# Minibinder design against a viral fructose-bisphosphate aldolase

The target is a fructose-bisphosphate aldolase from a viral metagenome, possibly a single domain of it.

Target sequence: MNYNEACDGISKAAKMAGYVALNIDYHGNIRGPGRYVASAKSPNANNVRVTLASTGSYLNMYREAREYLETI

Starting binder: SRALERIRAIAESLIEEVAAAGDPSYAVPMKELLQLRGYITKLLDGGEAEGLSPEELRGYIFVFKLQIRMLTKEIREVAEDVREAEAAEAAASQ

Structure prediction before any mutation:
């Protein structure tokens, strides 16, 4: 699974859960691994932006974000 | 709401922990913690919680509890990365 496939998978899962305004970004870190952060607006909390996943690997970002979205 | 006050207290405790660590590797979880505290503070101190239905309040509590769980896990992952970086730096100094 490449990065674009991971992002598309998260996007599909977010739409299925009613989450909007998905954002996926990478935050570099001078001292160690950077972090991939997926966030979106939650229908359960009046569209407050919440973190779906924040981790050093985009594969882990994909797994964690899907787990969040499929568990809610 | 008592539940929102407890969640805010947990977020504040995590903010203090991360600030005390003082490592730039925590920048992402620190930003997320500050945002979470900001949302809860707005609800409690801004009076918005008083206008919520029980269902709306439960939705906020559900989401914020999940955010605390994810942030706690994230902070532990960063702490492990920092310990590994410090060990590598110490080894390289020999």
């Amino acid at each position: 699974m490449n990065y674009n496939e991971a992002c598309d998978g998260i996007s599909k899962a977010a739409k299925m859960a009613g989450y909007v305004a998905l954002n996926i970004d990478y935050h570099g870190n001078i001292r160690g691994p950077g972090r991939y952060v997926a966030s979106a607006k939650s229908p359960n909390a009046n569209n407050v932006r919440v973190t779906l996943a924040s981790t050093g690997s985009y594969l882990n970002m994909y797994r964690e974000a899907r787990e969040y979205l499929e568990t809610i | 709401s008592r539940a929102l006050e407890r969640i805010r207290a947990i977020a504040e405790s995590l903010i203090e922990e991360v600030a005390a660590a003082g490592d730039p590797s925590y920048a992402v979880p620190m930003k997320e913690l500050l945002q979470l505290r900001g949302y809860i503070t707005k609800l409690l101190d801004g009076g918005e919680a008083e206008g919520l239905s029980p269902e709306e309040l439960r939705g906020y509590i559900f989401v914020f509890k999940l955010q605390i769980r994810m942030l706690t896990k994230e902070i532990r992952e960063v702490a492990e990365d920092v310990r590994e970086a410090e060990a590598a730096e110490a080894a390289a100094s020999q």

Every structure and binding outcome here comes from prediction, and none has been measured.

## Around the target's Ile72, His27 and Arg35

Round 1 makes the replacement F62Q, and the result is a comparable predicted binder. Phe62, in the binder's helix 3, rests against the target's Ile72, whereas glutamine finds no lasting partner. That hydrophobic contact appears dispensable. The starting design remains the current lead.

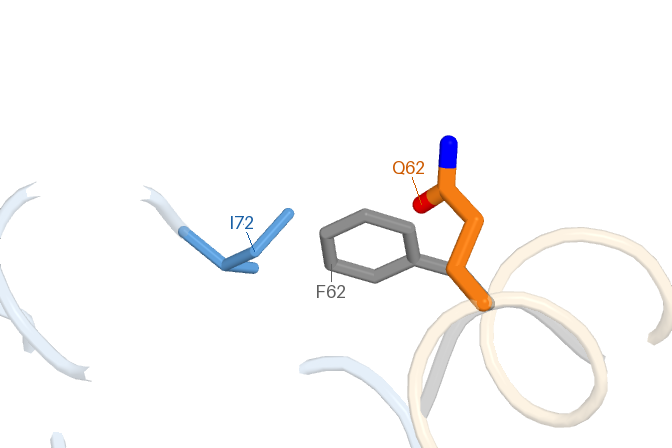
F62Q beside the target's Ile72, with the old side chain gray, the new one orange and target residues blue. The close-ups each come from a single predicted structure, whose polar contacts are dashed; the text follows the consensus of the predictions, so the two can differ.

Round 2 tries V28E, which gives a far poorer predicted binder and is dropped. Both valine and glutamate at this helix 2 position lie against the target's His27, but the binder's Met70 loses its packing with Tyr68, and its Glu74 with Arg35. A longer, charged side chain may fit badly here and disturb how helix 3 sits.

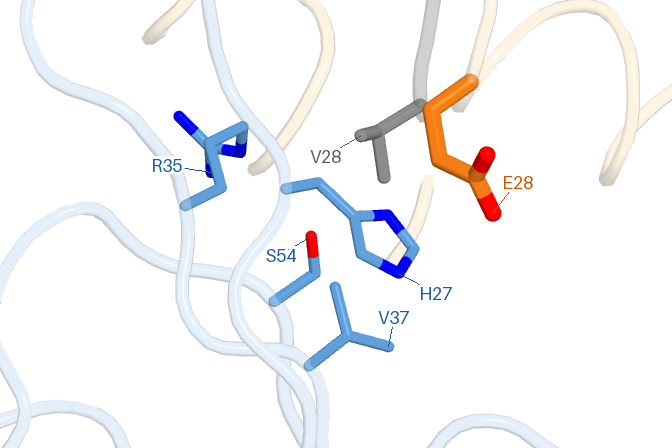
V28E with the target's His27, Arg35, Val37 and Ser54.

In round 3, E32V and E74W together leave predicted binding about level, and neither is kept. In helix 2, Glu32 hydrogen-bonds to the target's Thr51, which valine only grazes. In helix 3, Glu74 forms a salt bridge with the target's Arg35 and a hydrogen bond with Ser54. Tryptophan gives up those bonds but covers both residues and Val37, so added packing may offset the lost polar contacts.

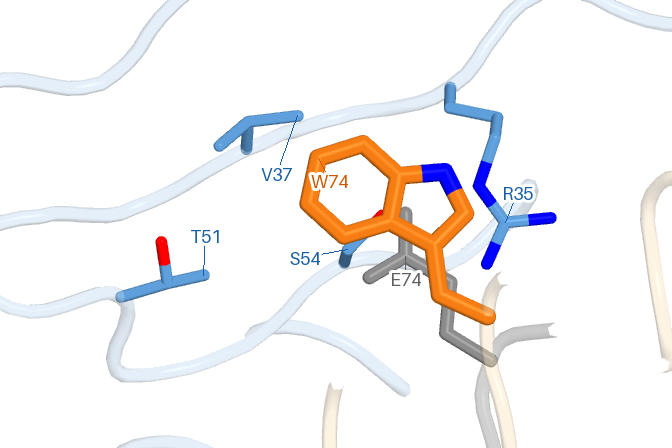
E74W with the target's Arg35, Val37, Thr51 and Ser54.

## The target's Asn44–Asn46 and Asn29–Pro33 loops

G59Y, in round 4, is a much poorer predicted binder and is discarded. Gly59 in helix 3 just brushes the target's Asn44, and with tyrosine there the binder cannot be placed with confidence. There is probably too little room beside this loop for an aromatic ring.

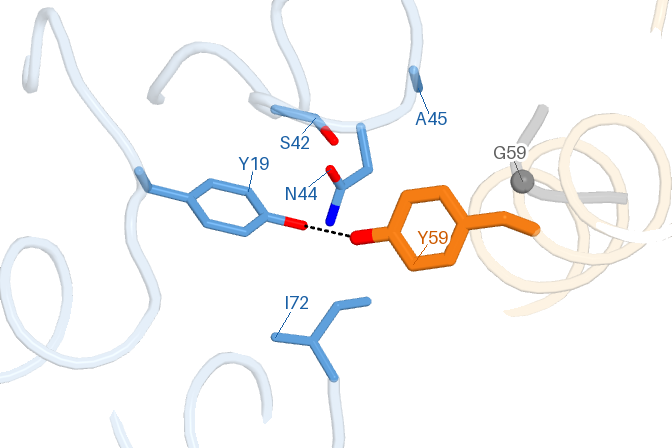
G59Y with the target's Tyr19, Ser42, Asn44, Ala45 and Ile72.

Round 5 combines D81N and E89N, producing a poorer predicted binder that is not retained. Both lie in helix 3. Asp81 sits against the target's Pro33, which asparagine hardly reaches, and the salt bridge from Glu89 to the target's Arg31 disappears. Removing negative charge near the target's arginines is a plausible cause, though the two replacements cannot be separated.

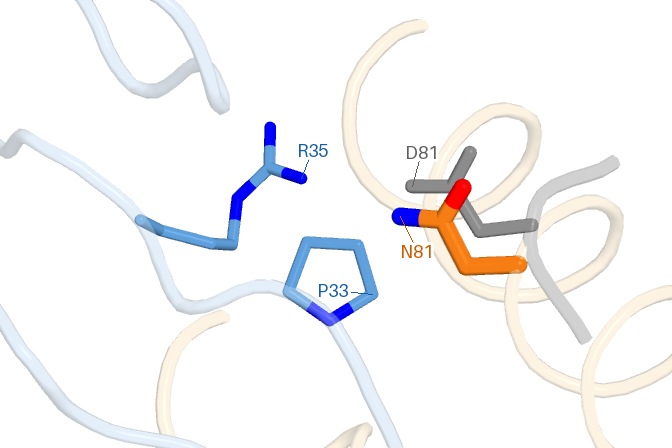
D81N with the target's Pro33 and Arg35.

With Y60L and V78Q, round 6 yields a far poorer predicted binder, and the current lead stands. In the lead's helix 3, Tyr60 lies across the target's Ala45 and Asn46, while Val78 leans on Arg35. The variant has no reliable binding pose, so its contacts cannot show which replacement is responsible.

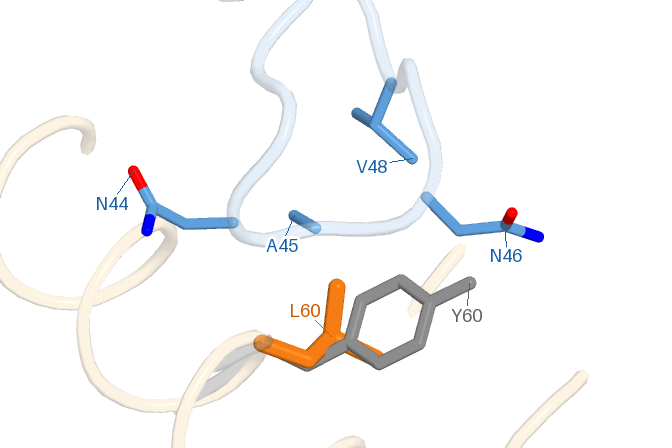
Y60L, with the variant laid onto the earlier design's pose, near the target's Asn44, Ala45, Asn46 and Val48.

Round 7 tests S25V, a poorer predicted binder that is set aside. Ser25, near the start of helix 2, hydrogen-bonds to the target's Asn29. Valine trades that bond for packing against Asn29 and Arg31, and the binder's Glu89 loses its salt bridge to Arg31. This short, branched side chain seems to add too little to cover those losses.

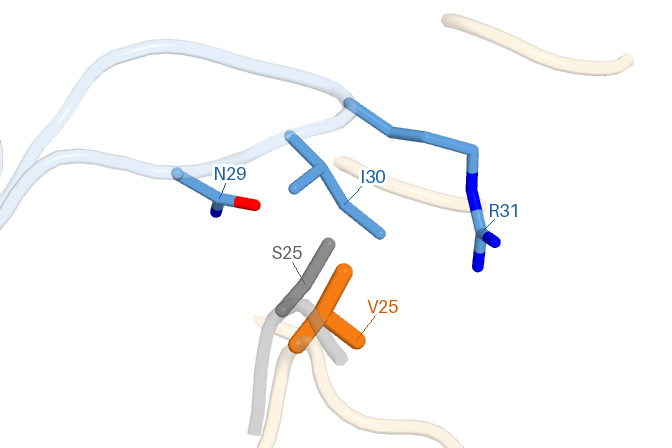
S25V with the target's Asn29, Ile30 and Arg31.

Y60L alone, in round 8, makes a poorer predicted binder and is also left behind. Leucine still meets the target's Ala45 but misses Asn46, and the binder's Val63 comes away from the target's Val50. The broad tyrosine ring probably covers this loop better. The drop is smaller than in round 6, suggesting that V78Q added to the damage there.

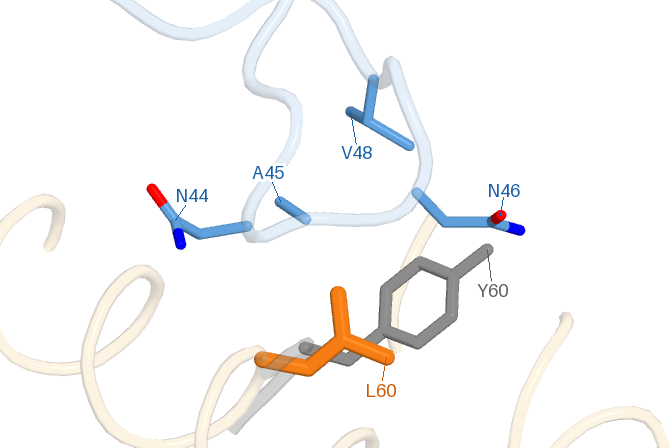
Y60L with the target's Asn44, Ala45, Asn46 and Val48.

Round 9 introduces S25L, which is a better predicted binder and becomes the current lead. Leucine gives up the serine's hydrogen bond but spreads over the target's Asn29, Arg31 and Gly32. Next door, the binder's Pro24 gains a backbone hydrogen bond to Asn29 and packing with Arg31. Since valine fared worse, reach and shape seem to matter more here than hydrophobicity alone.

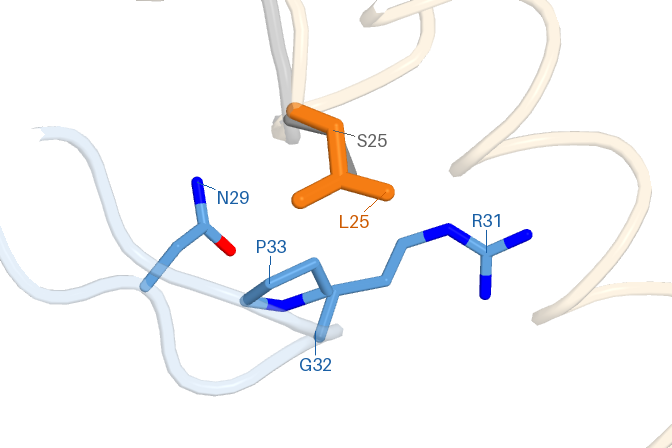
S25L with the target's Asn29, Arg31, Gly32 and Pro33.

Round 10 makes E86D, and the resulting design, a better predicted binder, takes over as the current lead. Glu86, late in helix 3, scarcely meets the target's Arg31, while aspartate forms a salt bridge with it. The charge is unchanged, so the shorter side chain probably holds its carboxylate in a more suitable position.

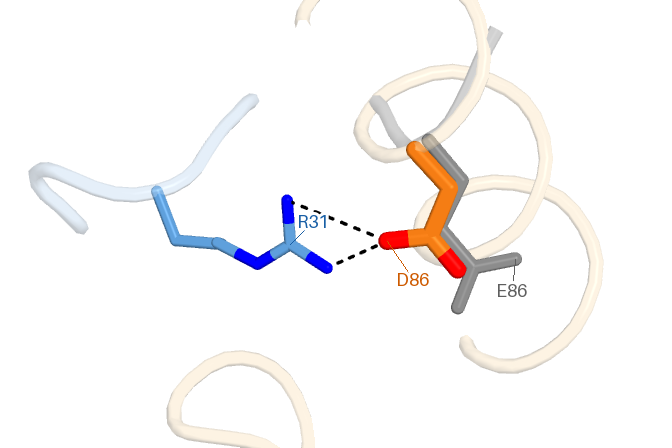
E86D with the target's Arg31.

In round 11, D23R with D81V gives a much poorer predicted binder, and both are dropped. Asp23, in the loop before helix 2, forms a salt bridge with the target's Arg31, and Asp81 rests on the target's Pro33. No trustworthy pose emerges for the variant. An arginine facing Arg31 could be repelled, but losing Asp81 may also contribute.

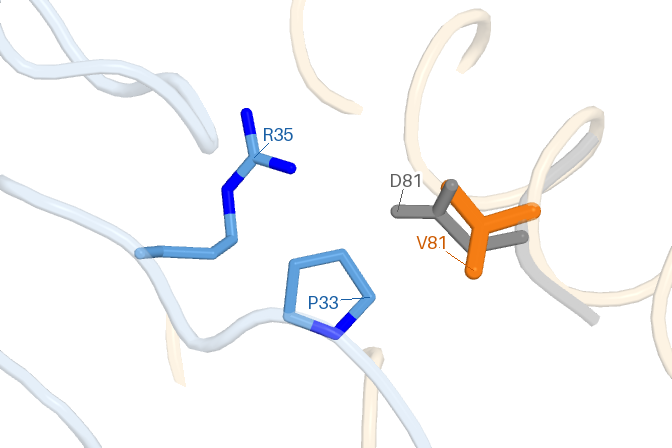
D81V with the target's Pro33 and Arg35.

## The target's Ala45, Val48 and strand surface

Round 12 pairs Y39M with G59S, and this better predicted binder becomes the current lead. In helix 2, methionine packs against the target's Val48 as tyrosine did. Serine adds a hydrogen bond to the backbone of the target's Ala45, which glycine only skimmed. The binder's Leu66 gains contact with Thr71, while its Tyr60 leaves Asn46 and its Val63 leaves Asn44. Serine is plausibly small enough to fit where tyrosine could not, although neither replacement can be credited alone.

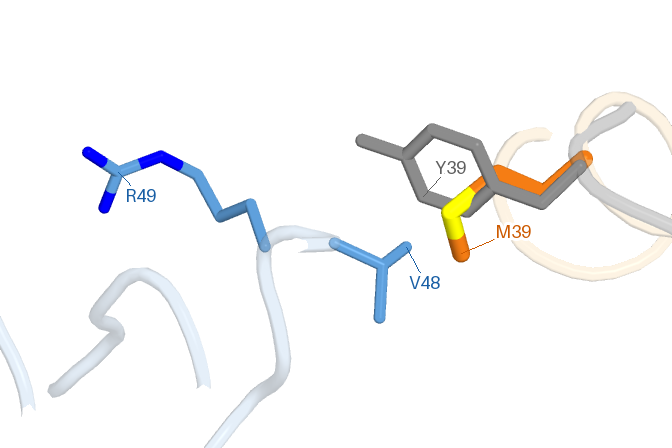
Y39M with the target's Val48 and Arg49.

V28P, in round 13, is a far poorer predicted binder and is not adopted. Proline keeps the valine's contacts with the target's His27 and Arg35, but the surroundings loosen. The binder's Leu25 separates from Arg31, and Arg35 loses both its salt bridge with the binder's Glu74 and its packing with Val78. Proline restricts the backbone and may shift helix 2 in a way these particular neighbors accommodate poorly.

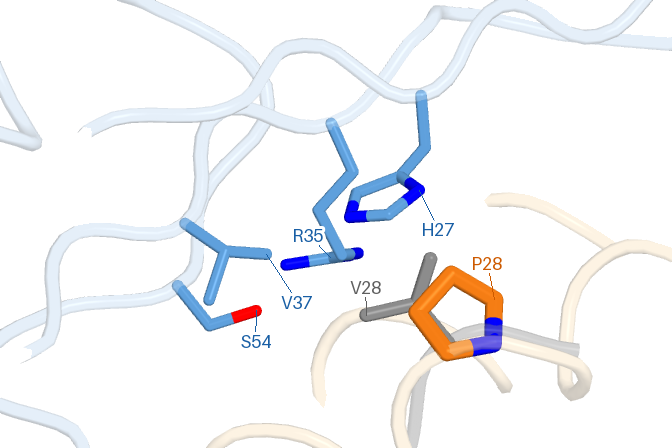
V28P with the target's His27, Arg35, Val37 and Ser54.

Round 14 tries V28P together with E74A, giving a predicted binder on a par with the current lead, which stays. Proline again meets the target's His27 and Arg35, while alanine lacks the glutamate's bonds to Arg35 and Ser54. The binder's Glu32 now hydrogen-bonds to Ser54 and packs against Val37, and its Glu77 bonds to Thr55. E74A therefore offsets the proline's predicted cost, perhaps by leaving room for the interface to resettle.

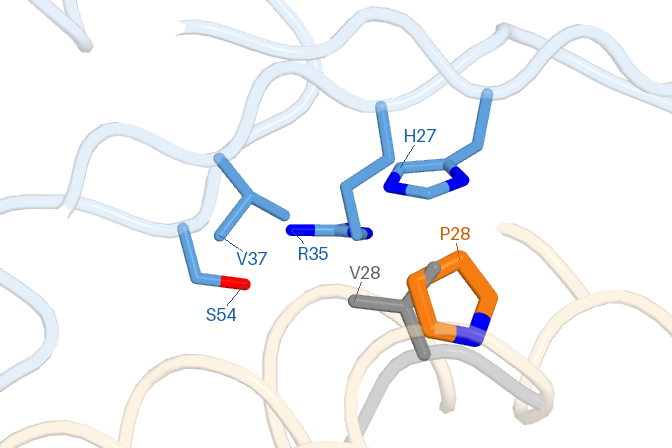
V28P, here accompanied by E74A, with the target's His27, Arg35, Val37 and Ser54.

I7L, in round 15, makes an equivalent predicted binder and is not carried forward. Neither side chain at this helix 1 position holds a contact with the target, so a swap between similar hydrophobic residues has little to act on.

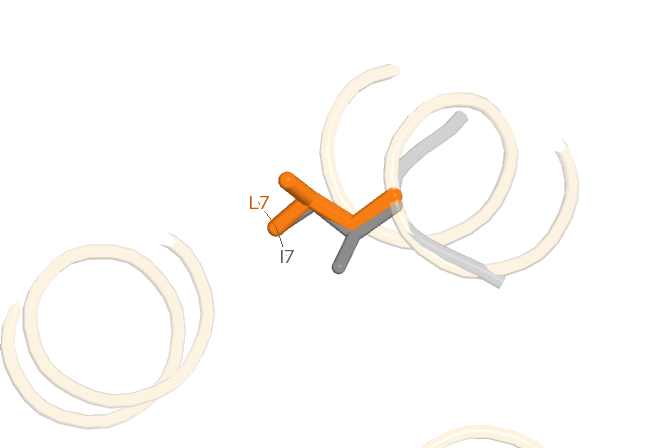
I7L, with no target residue close enough to be drawn.

## Binder helix 3 and the target's Val48–Thr51 and Glu64–Tyr68 stretches

Round 16 brings E16A and M70V, yielding a better predicted binder that becomes the current lead. Position 16, in helix 1, stays clear of the target with either residue. In helix 3, valine keeps the methionine's packing against the target's Thr51 and Tyr68 but gives up Leu52. The binder's Lys73 gains packing with Glu64, and its Glu77 gains a hydrogen bond to Thr55. A smaller residue at 70 may let the helix settle closer, though alanine could also help by stabilizing helix 1.

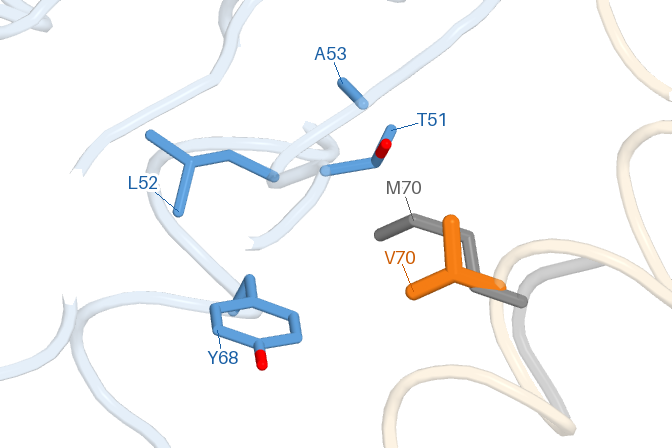
M70V with the target's Thr51, Leu52, Ala53 and Tyr68.

In round 17, V63R and D81N make a far poorer predicted binder, so the current lead is unchanged. In the lead, Val63 sits against the target's Ala45, and Asp81 both touches Pro33 and forms a salt bridge with Arg35. The variant's placement is too uncertain for its contacts to be read. A long, charged arginine may crowd the valine's site, and neutral asparagine cannot form the salt bridge, so either could be at fault.

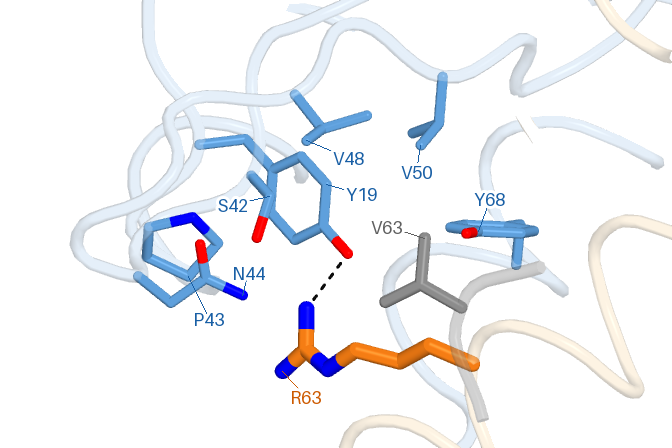
V63R with the target's Tyr19, Ser42, Pro43, Asn44, Val48, Val50 and Tyr68.

Round 18 combines M39Q and K73E, and the variant, a similar predicted binder, is not kept. Glutamine preserves the packing against the target's Val48 and adds a hydrogen bond to the backbone of Arg49. Lys73 in helix 3 forms a salt bridge with the target's Glu64, whereas glutamate has no stable contact. The gain and loss may cancel, or both may be minor.

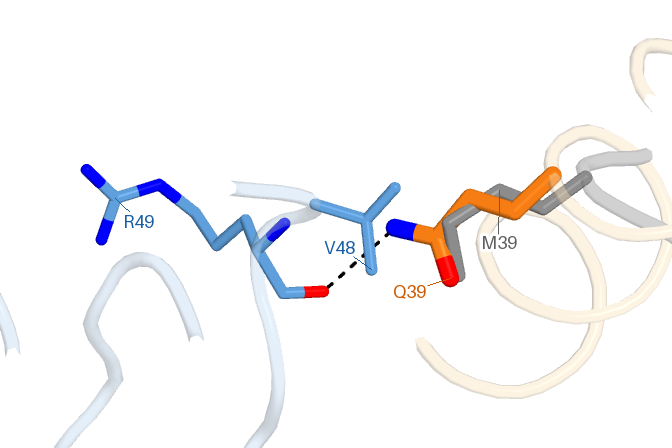
M39Q with the target's Val48 and Arg49.

## The resulting design and what the target favors

The best design overall comes from round 16 and carries E16A, S25L, Y39M, G59S, M70V and E86D. It is a far better predicted binder than the starting design, and its interface is modelled with confidence.

Final binder: SRALERIRAIAESLIAEVAAAGDPLYAVPMKELLQLRGMITKLLDGGEAEGLSPEELRSYIFVFKLQIRVLTKEIREVAEDVREADAAEAAASQ

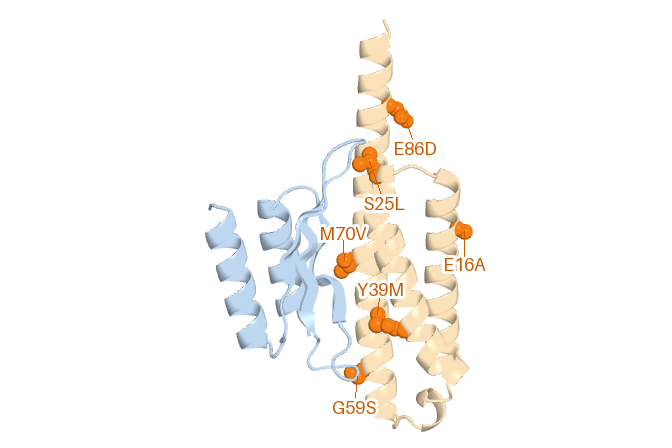
The whole final complex, with the target pale blue, the binder pale orange and side chains that differ from the start as orange spheres.

The predictions favor acidic residues around the target's arginines. The binder's Asp23, Asp86 and Glu89 pair with Arg31, while Glu74, Glu77 and Asp81 pair with Arg35. Aspartate does better than glutamate at 86. Every variant lacking Asp23, Asp81 or Glu89 is a poorer predicted binder, though none of these is replaced alone. Glu74 is more negotiable, since tryptophan and alanine are each tolerated alongside another replacement.

For packing, the predictions favor leucine over serine or valine at binder position 25, against the target's Asn29–Gly32 loop. They favor valine at 28, against His27, and tyrosine over leucine at 60, against Ala45. The best design also has compact valines at 63, 70 and 78, a small hydrogen-bonding serine at 59, and Glu32 and Gln67 bonding to the target's Thr51. Support for these comes from combined replacements or modelled contacts only. Binder positions 39 and 62 appear permissive.

The predictions argue against a bulky ring at 59, glutamate at 28, and proline at 28 while Glu74 remains. Less certainly, they also disfavor arginine at 23 or 63 and glutamine at 78.